# Varying a minibinder against colicin type 7

The surface of colicin type 7 (Cja) covered by this binder consists of a loop rich in aromatic residues and prolines, together with the strands beside it. It is largely hydrophobic, with a pair of arginines along one side. The binder is a helical protein of 90 residues.

Target sequence: MNTVQAWAAPLFWGPWVNLRGHTGSSVYTVSFETESTAPSSFDVEIEYATETHMQLVYTQGPGEFQISNNNGTGTDRIRFKSHTVGQVIKVNF

Starting binder: MTVRELRNEILKLHEEMKEVLSPDTVKNMTVSDVDEFEENFEDFMDKARKKAKKIGKGSKEAKELEKLMDRIIKEMKKYFKEAREWLKNQ

The predicted pose of the binder on its target:
Amino acid sequence: MNTVQAWAAPLFWGPWVNLRGHTGSSVYTVSFETESTAPSSFDVEIEYATETHMQLVYTQGPGEFQISNNNGTGTDRIRFKSHTVGQVIKVNF
Amino acid sequence: MTVRELRNEILKLHEEMKEVLSPDTVKNMTVSDVDEFEENFEDFMDKARKKAKKIGKGSKEAKELEKLMDRIIKEMKKYFKEAREWLKNQ
């Protein structure tokens, strides 16, 4: 299990952070924990190693989802946009 | 939302941006990622300036907030430049 910190910027996209690197088919779970005890609402965007993007809308946190890709060699990336205030997101994968 | 509340949000954002542009976070970006992040920040600040004008209705407090935003944008340009330079030296 790997843990990285990301930042959900307030009403704009925070910077990309790296998830898993892979050389072929990969299936793994990404989970995220918010730093605030208040309800969290944010958008999540994932860039697959082949530059295919997936955008999720999340109205509550913490949460998780499964990545399944068959995209050859590369590194998947994730970024967050808060619908309210900025906050640090702890990302596990 | 009041001008004071917006000012407090902008001050909090400023502190968070300085933390995000530290080497621990920047190390996982490319120069292009820093450029995109800077564009997103500047777009947000442009919208925030328009909001300050709308809610402040020309008040002295709103004009002072706009000047604060200008100073923050200028300071953040330095941090973005430093982040790009740090990445180029890795």
């Amino acid at each position: 299990m790997n843990t990285v910190q990301a930042w959900a910027a307030p009403l704009f996209w925070g910077p990309w952070v790296n998830l898993r690197g892979h050389t072929g088919s990969s299936v793994y779970t990404v989970s995220f924990e918010t730093e605030s005890t208040a309800p969290s609402s944010f958008d999540v965007e994932i860039e697959y190693a082949t530059e295919t993007h997936m955008q999720l809308v999340y109205t509550q946190g913490p949460g998780e989802f499964q990545i399944s890709n068959n995209n050859g060699t590369g590194t998947d990336r994730i970024r967050f946009k808060s619908h309210t205030v900025g906050q640090v997101i702890k990302v596990n994968f | 939302m009041t001008v004071r509340e917006l000012r407090n949000e902008i001050l909090k954002l400023h502190e968070e941006m300085k933390e995000v542009l530290s080497p621990d976070t920047v190390k996982n970006m490319t120069v292009s990622d820093v450029d995109e992040f800077e564009e997103n920040f500047e777009d947000f600040m442009d919208k925030a300036r328009k909001k300050a004008k709308k809610i402040g209705k020309g008040s002295k407090e709103a004009k002072e907030l706009e000047k604060l935003m200008d100073r923050i944008i200028k300071e953040m340009k330095k941090y973005f430049k430093e982040a790009r330079e740090w990445l180029k030296n890795q």

Binder helix 1 lies against target W7, while helix 3 sets phenylalanines around target F12 and acidic residues against target R77 and R79. Each step makes one or two replacements in the working design, the best binder so far, and is judged against it. All structures and effects on binding are computed, and none has been tested experimentally.

## Around target W7 and F12

The first step, E16L, removes the charge from a helix 1 glutamate that rests against target W7 and G86. With E16L, the binder ends up with far worse predicted binding. The model cannot place the variant reliably, so there are no contacts to explain the loss. E16 stays: a nearby tryptophan is no guarantee that a hydrophobic replacement will help.

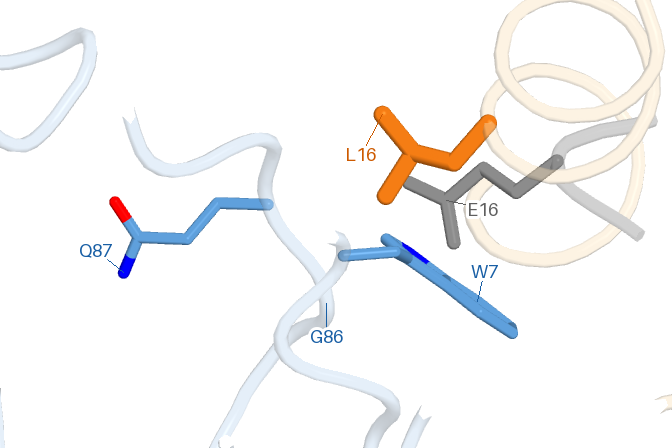
E16L beside target W7, G86 and Q87, with the old side chain in gray, the new one in orange and target residues in blue. Dashes in these pictures mark polar contacts in a single prediction; the text counts only contacts that most of the models share.

Step 2 pairs T25F in helix 2 with N40D in helix 3. T25 only grazes target P15, and N40 lies against target F12. When these replacements enter the working design, predicted binding is greatly improved. F25 covers target Q5, A6 and V88, and D40 forms a salt bridge with target R79. Binder E36 also gains a hydrogen bond to target W16 and a salt bridge to target R77, although some packing on target L11 and F12 is lost. Added burial and better charge pairing may both contribute, and both replacements are carried forward.

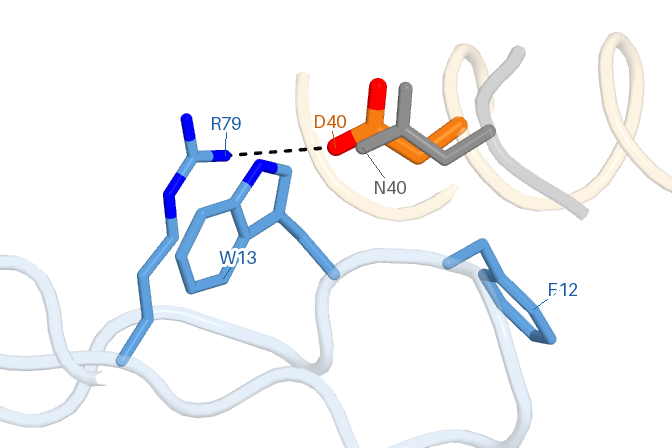
N40D with target F12, W13 and R79.

Step 3 makes E36L and F37L in helix 3. E36 bonds with target W16, R77 and R79, while F37 sits against target W7, G14 and P15. This variant's modeled binding is much weaker than that of the working design. L36 makes no lasting contact, L37 only skims the target, and D40 loses its salt bridge. Leucine probably supplies neither the charge suited to one site nor the broad ring suited to the other. Neither replacement is kept.

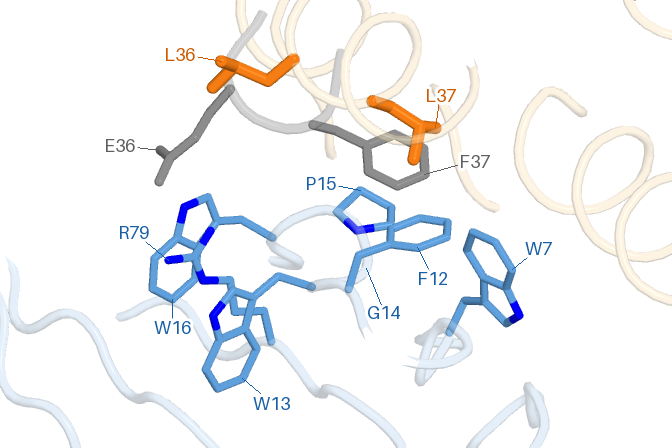
E36L and F37L with target W7, F12, P15, W16 and R79.

## The binder loop leading into helix 3

Step 4, T30S, trims a methyl group from a loop threonine that lightly brushes target N18. The predicted effect is favorable for binding. S30 has no persistent contact with the target, so the contacts do not explain the gain, though an unbranched side chain might suit the loop better. S30 joins the working design.

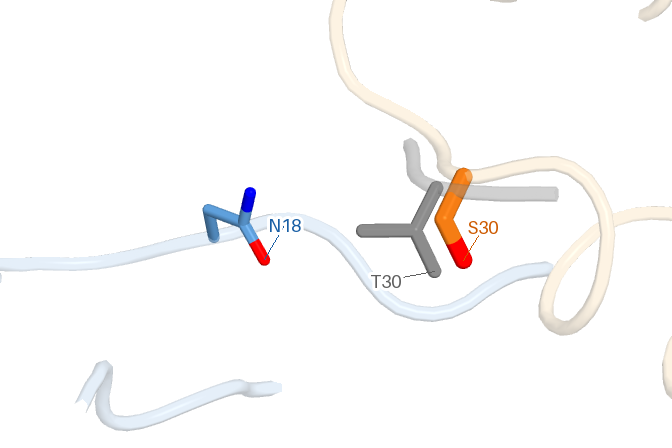
T30S near target N18.

Now consider M29W with D40K. M29 rests on target P15, and D40 pairs with target R79. Relative to the working design, predicted affinity is sharply lowered, and no dependable bound structure emerges. Lysine would bring a positive charge toward the arginine, and tryptophan may crowd the proline, but their effects cannot be separated. Both are dropped.

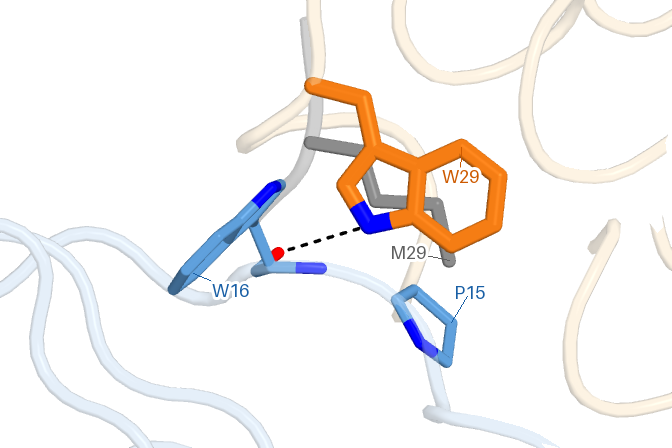
M29W beside target P15 and W16.

## The phenylalanines of helix 3

Step 6 makes F37L alone, removing the ring that meets target W7, G14 and P15. With this single replacement, the binder is predicted to end up binding far worse. L37 makes only glancing contact with target W7, F12 and W13, and binder N28, D33 and E36 lose interactions as well. New contacts elsewhere, including some with target G86, do not compensate. Since leucine is also hydrophobic, the ring's size and flat shape seem to be what matter. F37 stays.

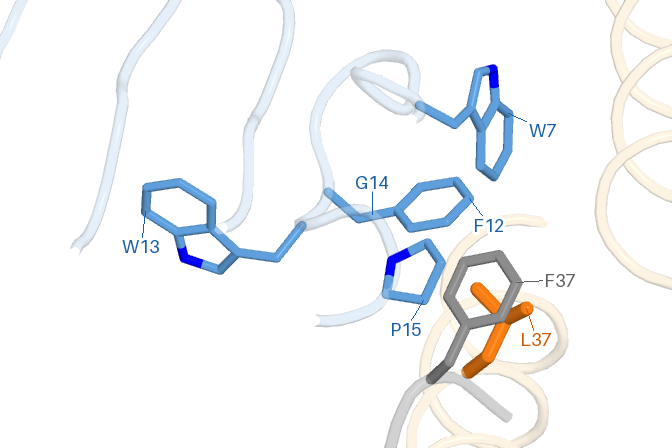
F37L among target W7, F12, W13, G14 and P15.

Step 7 combines F37A, which removes the same ring, with N28Y, at a helix 2 asparagine touching target V4 and V17. When the pair is introduced, modeled binding is greatly weakened. The binder sits differently, with A37 against target F12 and Y28 making no stable contact. Losing the ring could account for the shift, though the tyrosine may contribute. The working design is unchanged.

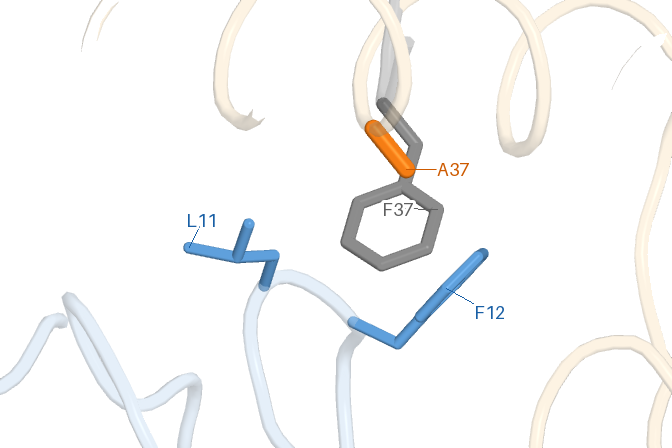
F37A with target L11 and F12, the old binder overlaid on the new pose.

Step 8 makes N28H, again opposite target V4 and V17, and F44S, at a ring lying on target F12. This variant's predicted binding is far weaker than the working design's. H28 keeps the asparagine's partners, and its backbone hydrogen-bonds to that of target N18. S44 still touches target F12, but binder F41 no longer does. Thinner hydrophobic cover there is a plausible cause, although neither replacement is isolated. Both are set aside.

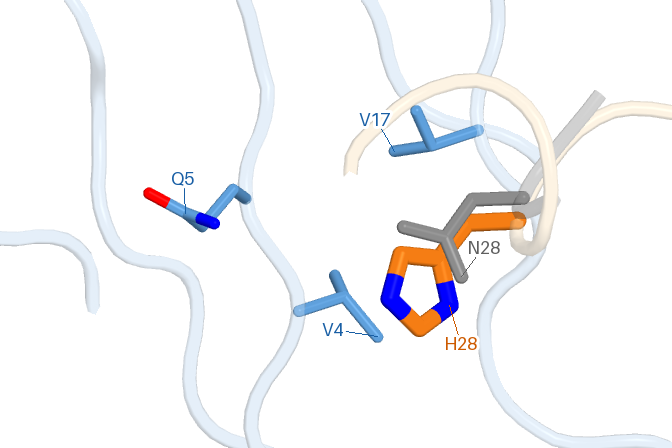
N28H with target V4, Q5 and V17.

Step 9 enlarges two rings through F37W and F41Y. F37 contacts target W7, G14 and P15, and F41 contacts target F12. The computed effect is strongly unfavorable for binding. Both new rings keep those partners, and W37 adds packing on target F12 and a hydrogen bond to the backbone of target W13. However, D33 loses its packing on target W16, and E36 its salt bridge to target R79. Extra bulk may displace these neighbors, so a residue's own contacts can mislead. Both phenylalanines stay.

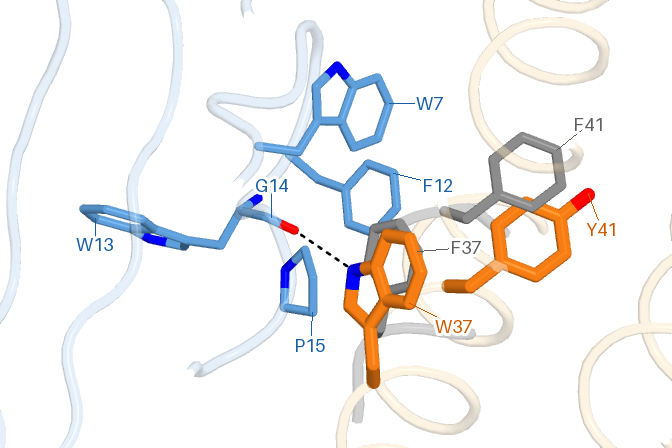
F37W and F41Y with target W7, F12, W13, G14 and P15.

## Beside target P15 and W16

Consider next V20K with E36F. V20, in helix 1, lies against target W7 and P15, while E36 hydrogen-bonds to target W16 and pairs with target R79. Expected affinity falls far below that of the working design, and the binder's placement becomes uncertain. Putting a charge on a hydrophobic patch and removing one beside an arginine could each be costly. Neither replacement is retained.

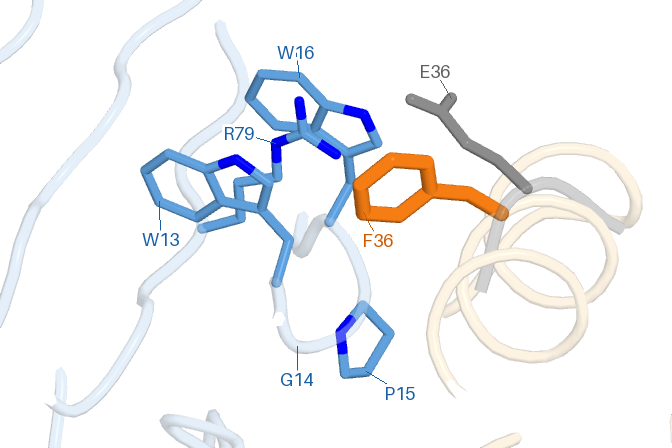
E36F with target W13, P15, W16 and R79, the variant overlaid on the earlier design's pose.

Step 11 isolates E36L, at the glutamate bonded to target W16 and R79. As for this replacement, the binder ends up with worse predicted binding. L36 merely brushes target W16. Leucine's side chain can neither accept a hydrogen bond nor pair with arginine, which suggests that the carboxylate is what counts here. E36 stays.

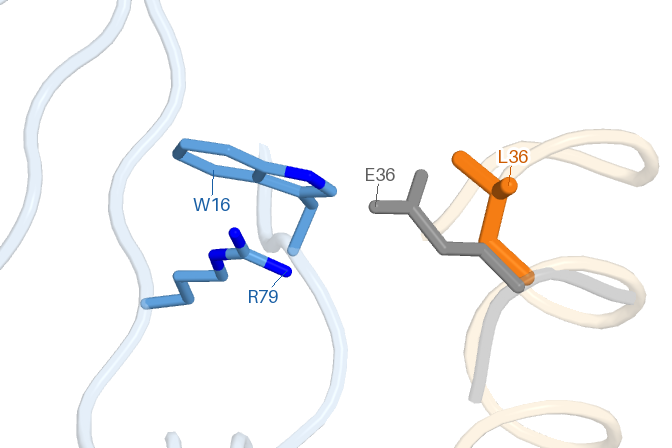
E36L beside target W16 and R79.

Step 12 makes M29F and F44Y, at residues resting on target P15 and F12, respectively. When they enter the working design, predicted binding is severely weakened. Each new side chain keeps the same partner, so the contacts leave the loss unexplained. The pair is not carried forward.

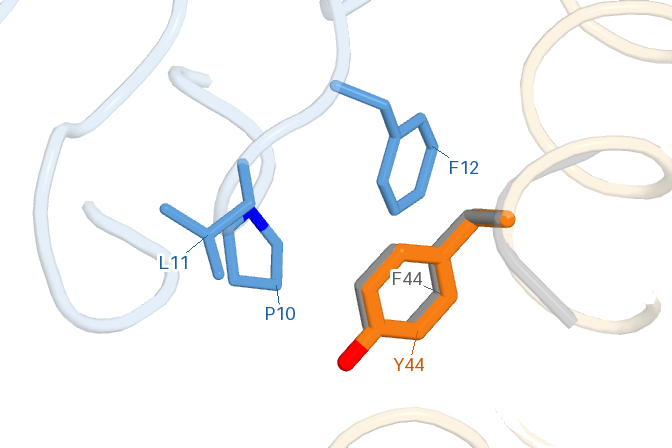
F44Y with target P10, L11 and F12.

Step 13, M29Q, exchanges the methionine on target P15 for a polar side chain of similar length. This variant's computed binding is much weaker than that of the working design. Q29 lies against target F12 instead, V20 loses contact with target P15, and E36 loses its salt bridge to target R79. Methionine's flexible, nonpolar chain probably helps seat the binder on the proline, and it is retained.

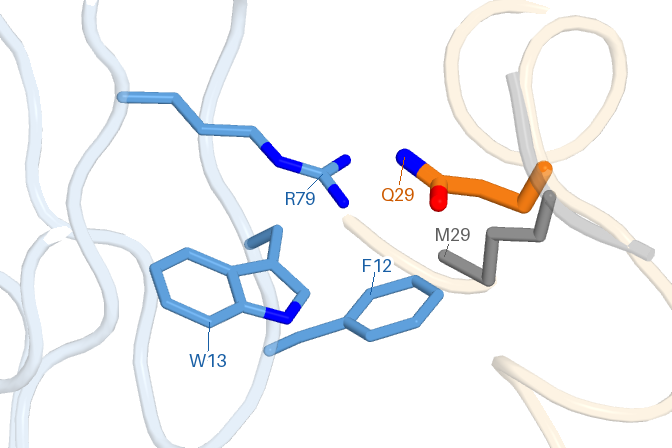
M29Q with target F12, W13 and R79, the old binder overlaid on the new pose.

## Helix 1 and the other binder helices

Step 14 combines M17Y, at a helix 1 methionine touching target W7, with F44V, at the helix 3 ring on target F12. The predicted effect on binding is highly unfavorable, and the model settles on no trustworthy arrangement. Tyrosine might overfill one site while valine underfills the other, but no contacts are available to support this. Both are dropped.

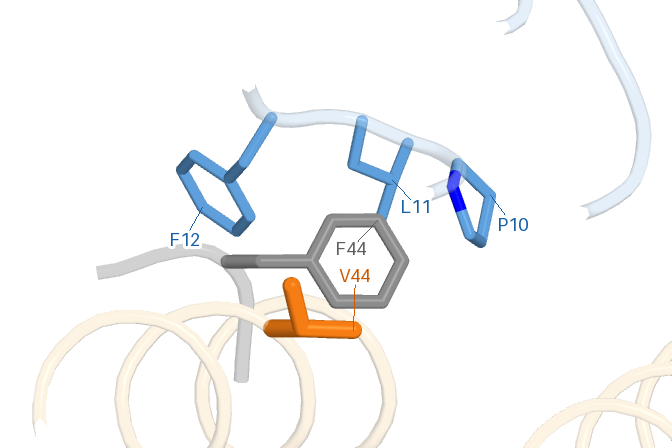
F44V with target P10, L11 and F12.

Now consider V20W, which greatly enlarges the residue against target W7 and P15. Relative to the working design, predicted affinity is neither clearly raised nor lowered. W20 spreads over target Q5, A6, W7 and V88, while binder F25 gives up target A6 and V88. The two side chains appear to compete for one patch, with little net gain. V20 stays.

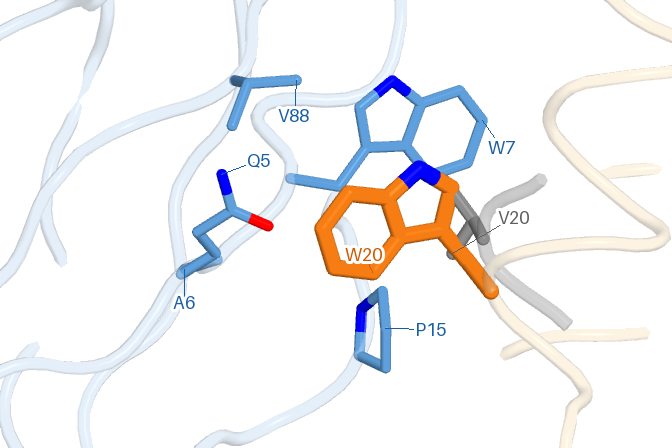
V20W with target Q5, A6, W7, P15 and V88.

Step 16 makes V20T, at the valine on target W7 and P15, and E36R, at the glutamate bonded to target W16 and R79. With this pair, the binder ends up binding far worse in the prediction, and its position on the target is unresolved. R36 would probably be repelled by the target's arginines, and threonine's hydroxyl may suit the nonpolar patch poorly. Neither is kept.

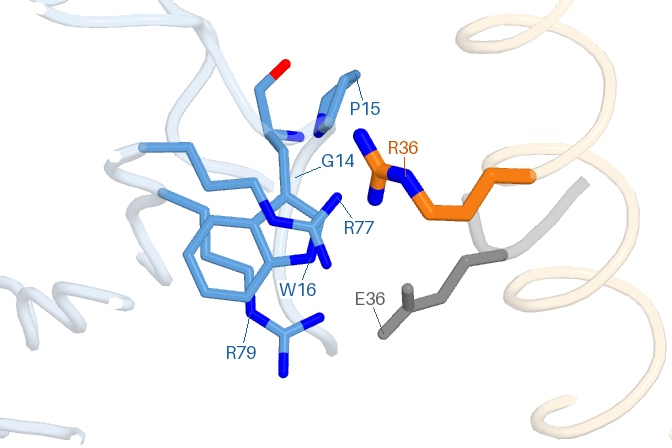
E36R with target G14, P15, W16, R77 and R79.

Step 17 pairs D24K in helix 2 with D33S in helix 3. D24 has no regular partner on the target, while D33 rests on target W16 and forms a salt bridge with target R77. When both replacements are introduced, predicted binding is improved. K24 just grazes target Q5, and S33 stays against target W16 while hydrogen-bonding to its backbone. E36 now also packs against that tryptophan, and its salt bridge is to target R77 rather than R79. A small hydroxyl group may fit this spot more closely, though the charge reversal at position 24 could also contribute. Both are kept.

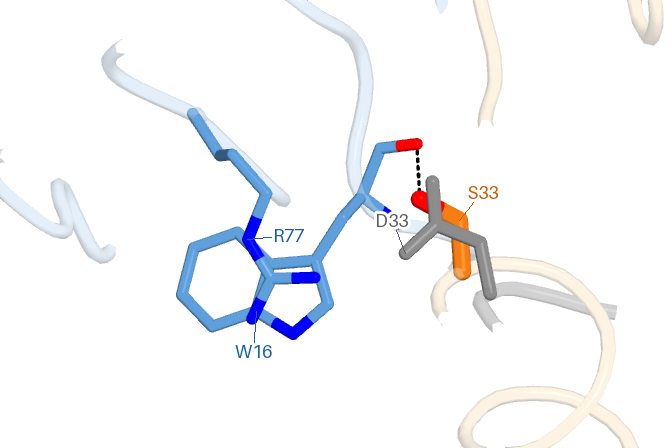
D33S beside target W16 and R77.

## What this target wants from a binder

The best design in the series carries D24K, T25F, T30S, D33S and N40D. Its interface is modeled with confidence, and its predicted binding is far better than that of the starting binder.

Final binder: MTVRELRNEILKLHEEMKEVLSPKFVKNMSVSSVDEFEEDFEDFMDKARKKAKKIGKGSKEAKELEKLMDRIIKEMKKYFKEAREWLKNQ

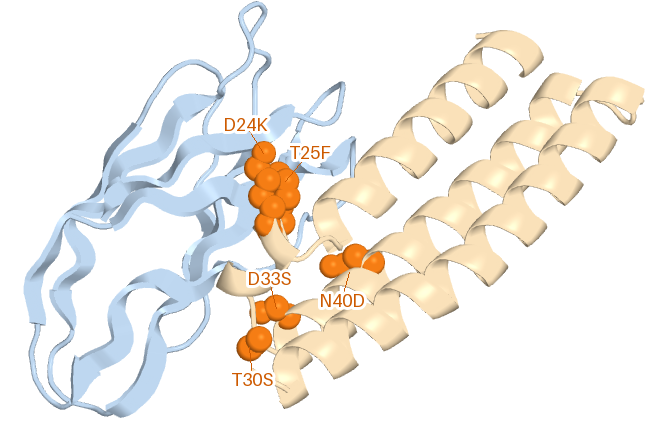
The whole final complex, with the target in pale blue, the binder in pale orange and side chains that differ from the start as orange spheres.

The predictions favor a closely fitted hydrophobic center over target W7, F12 and P15. Single replacements support phenylalanine at binder position 37 and methionine at 29, and L13, M17, V20, F41 and F44 complete that surface. Position 20 also accepts tryptophan, without a predicted gain.

Around this center, they favor glutamate at binder position 16 beside target W7, glutamate at 36 facing target W16 and the arginines, and serine at 30 in the loop. They also favor F25 over target Q5, A6 and V88, D40 opposite target R79, and S33 against the backbone of target W16 along with K24, although these were assessed only in pairs.

The predictions argue against shrinking F37, making M29 polar, or exchanging E16 or E36 for leucine. With less certainty, because the evidence comes from paired replacements, they also disfavor positive charges facing the target's arginines, polar residues at binder position 20, bulkier rings at 17, 29, 37 or 41, and changes to F44.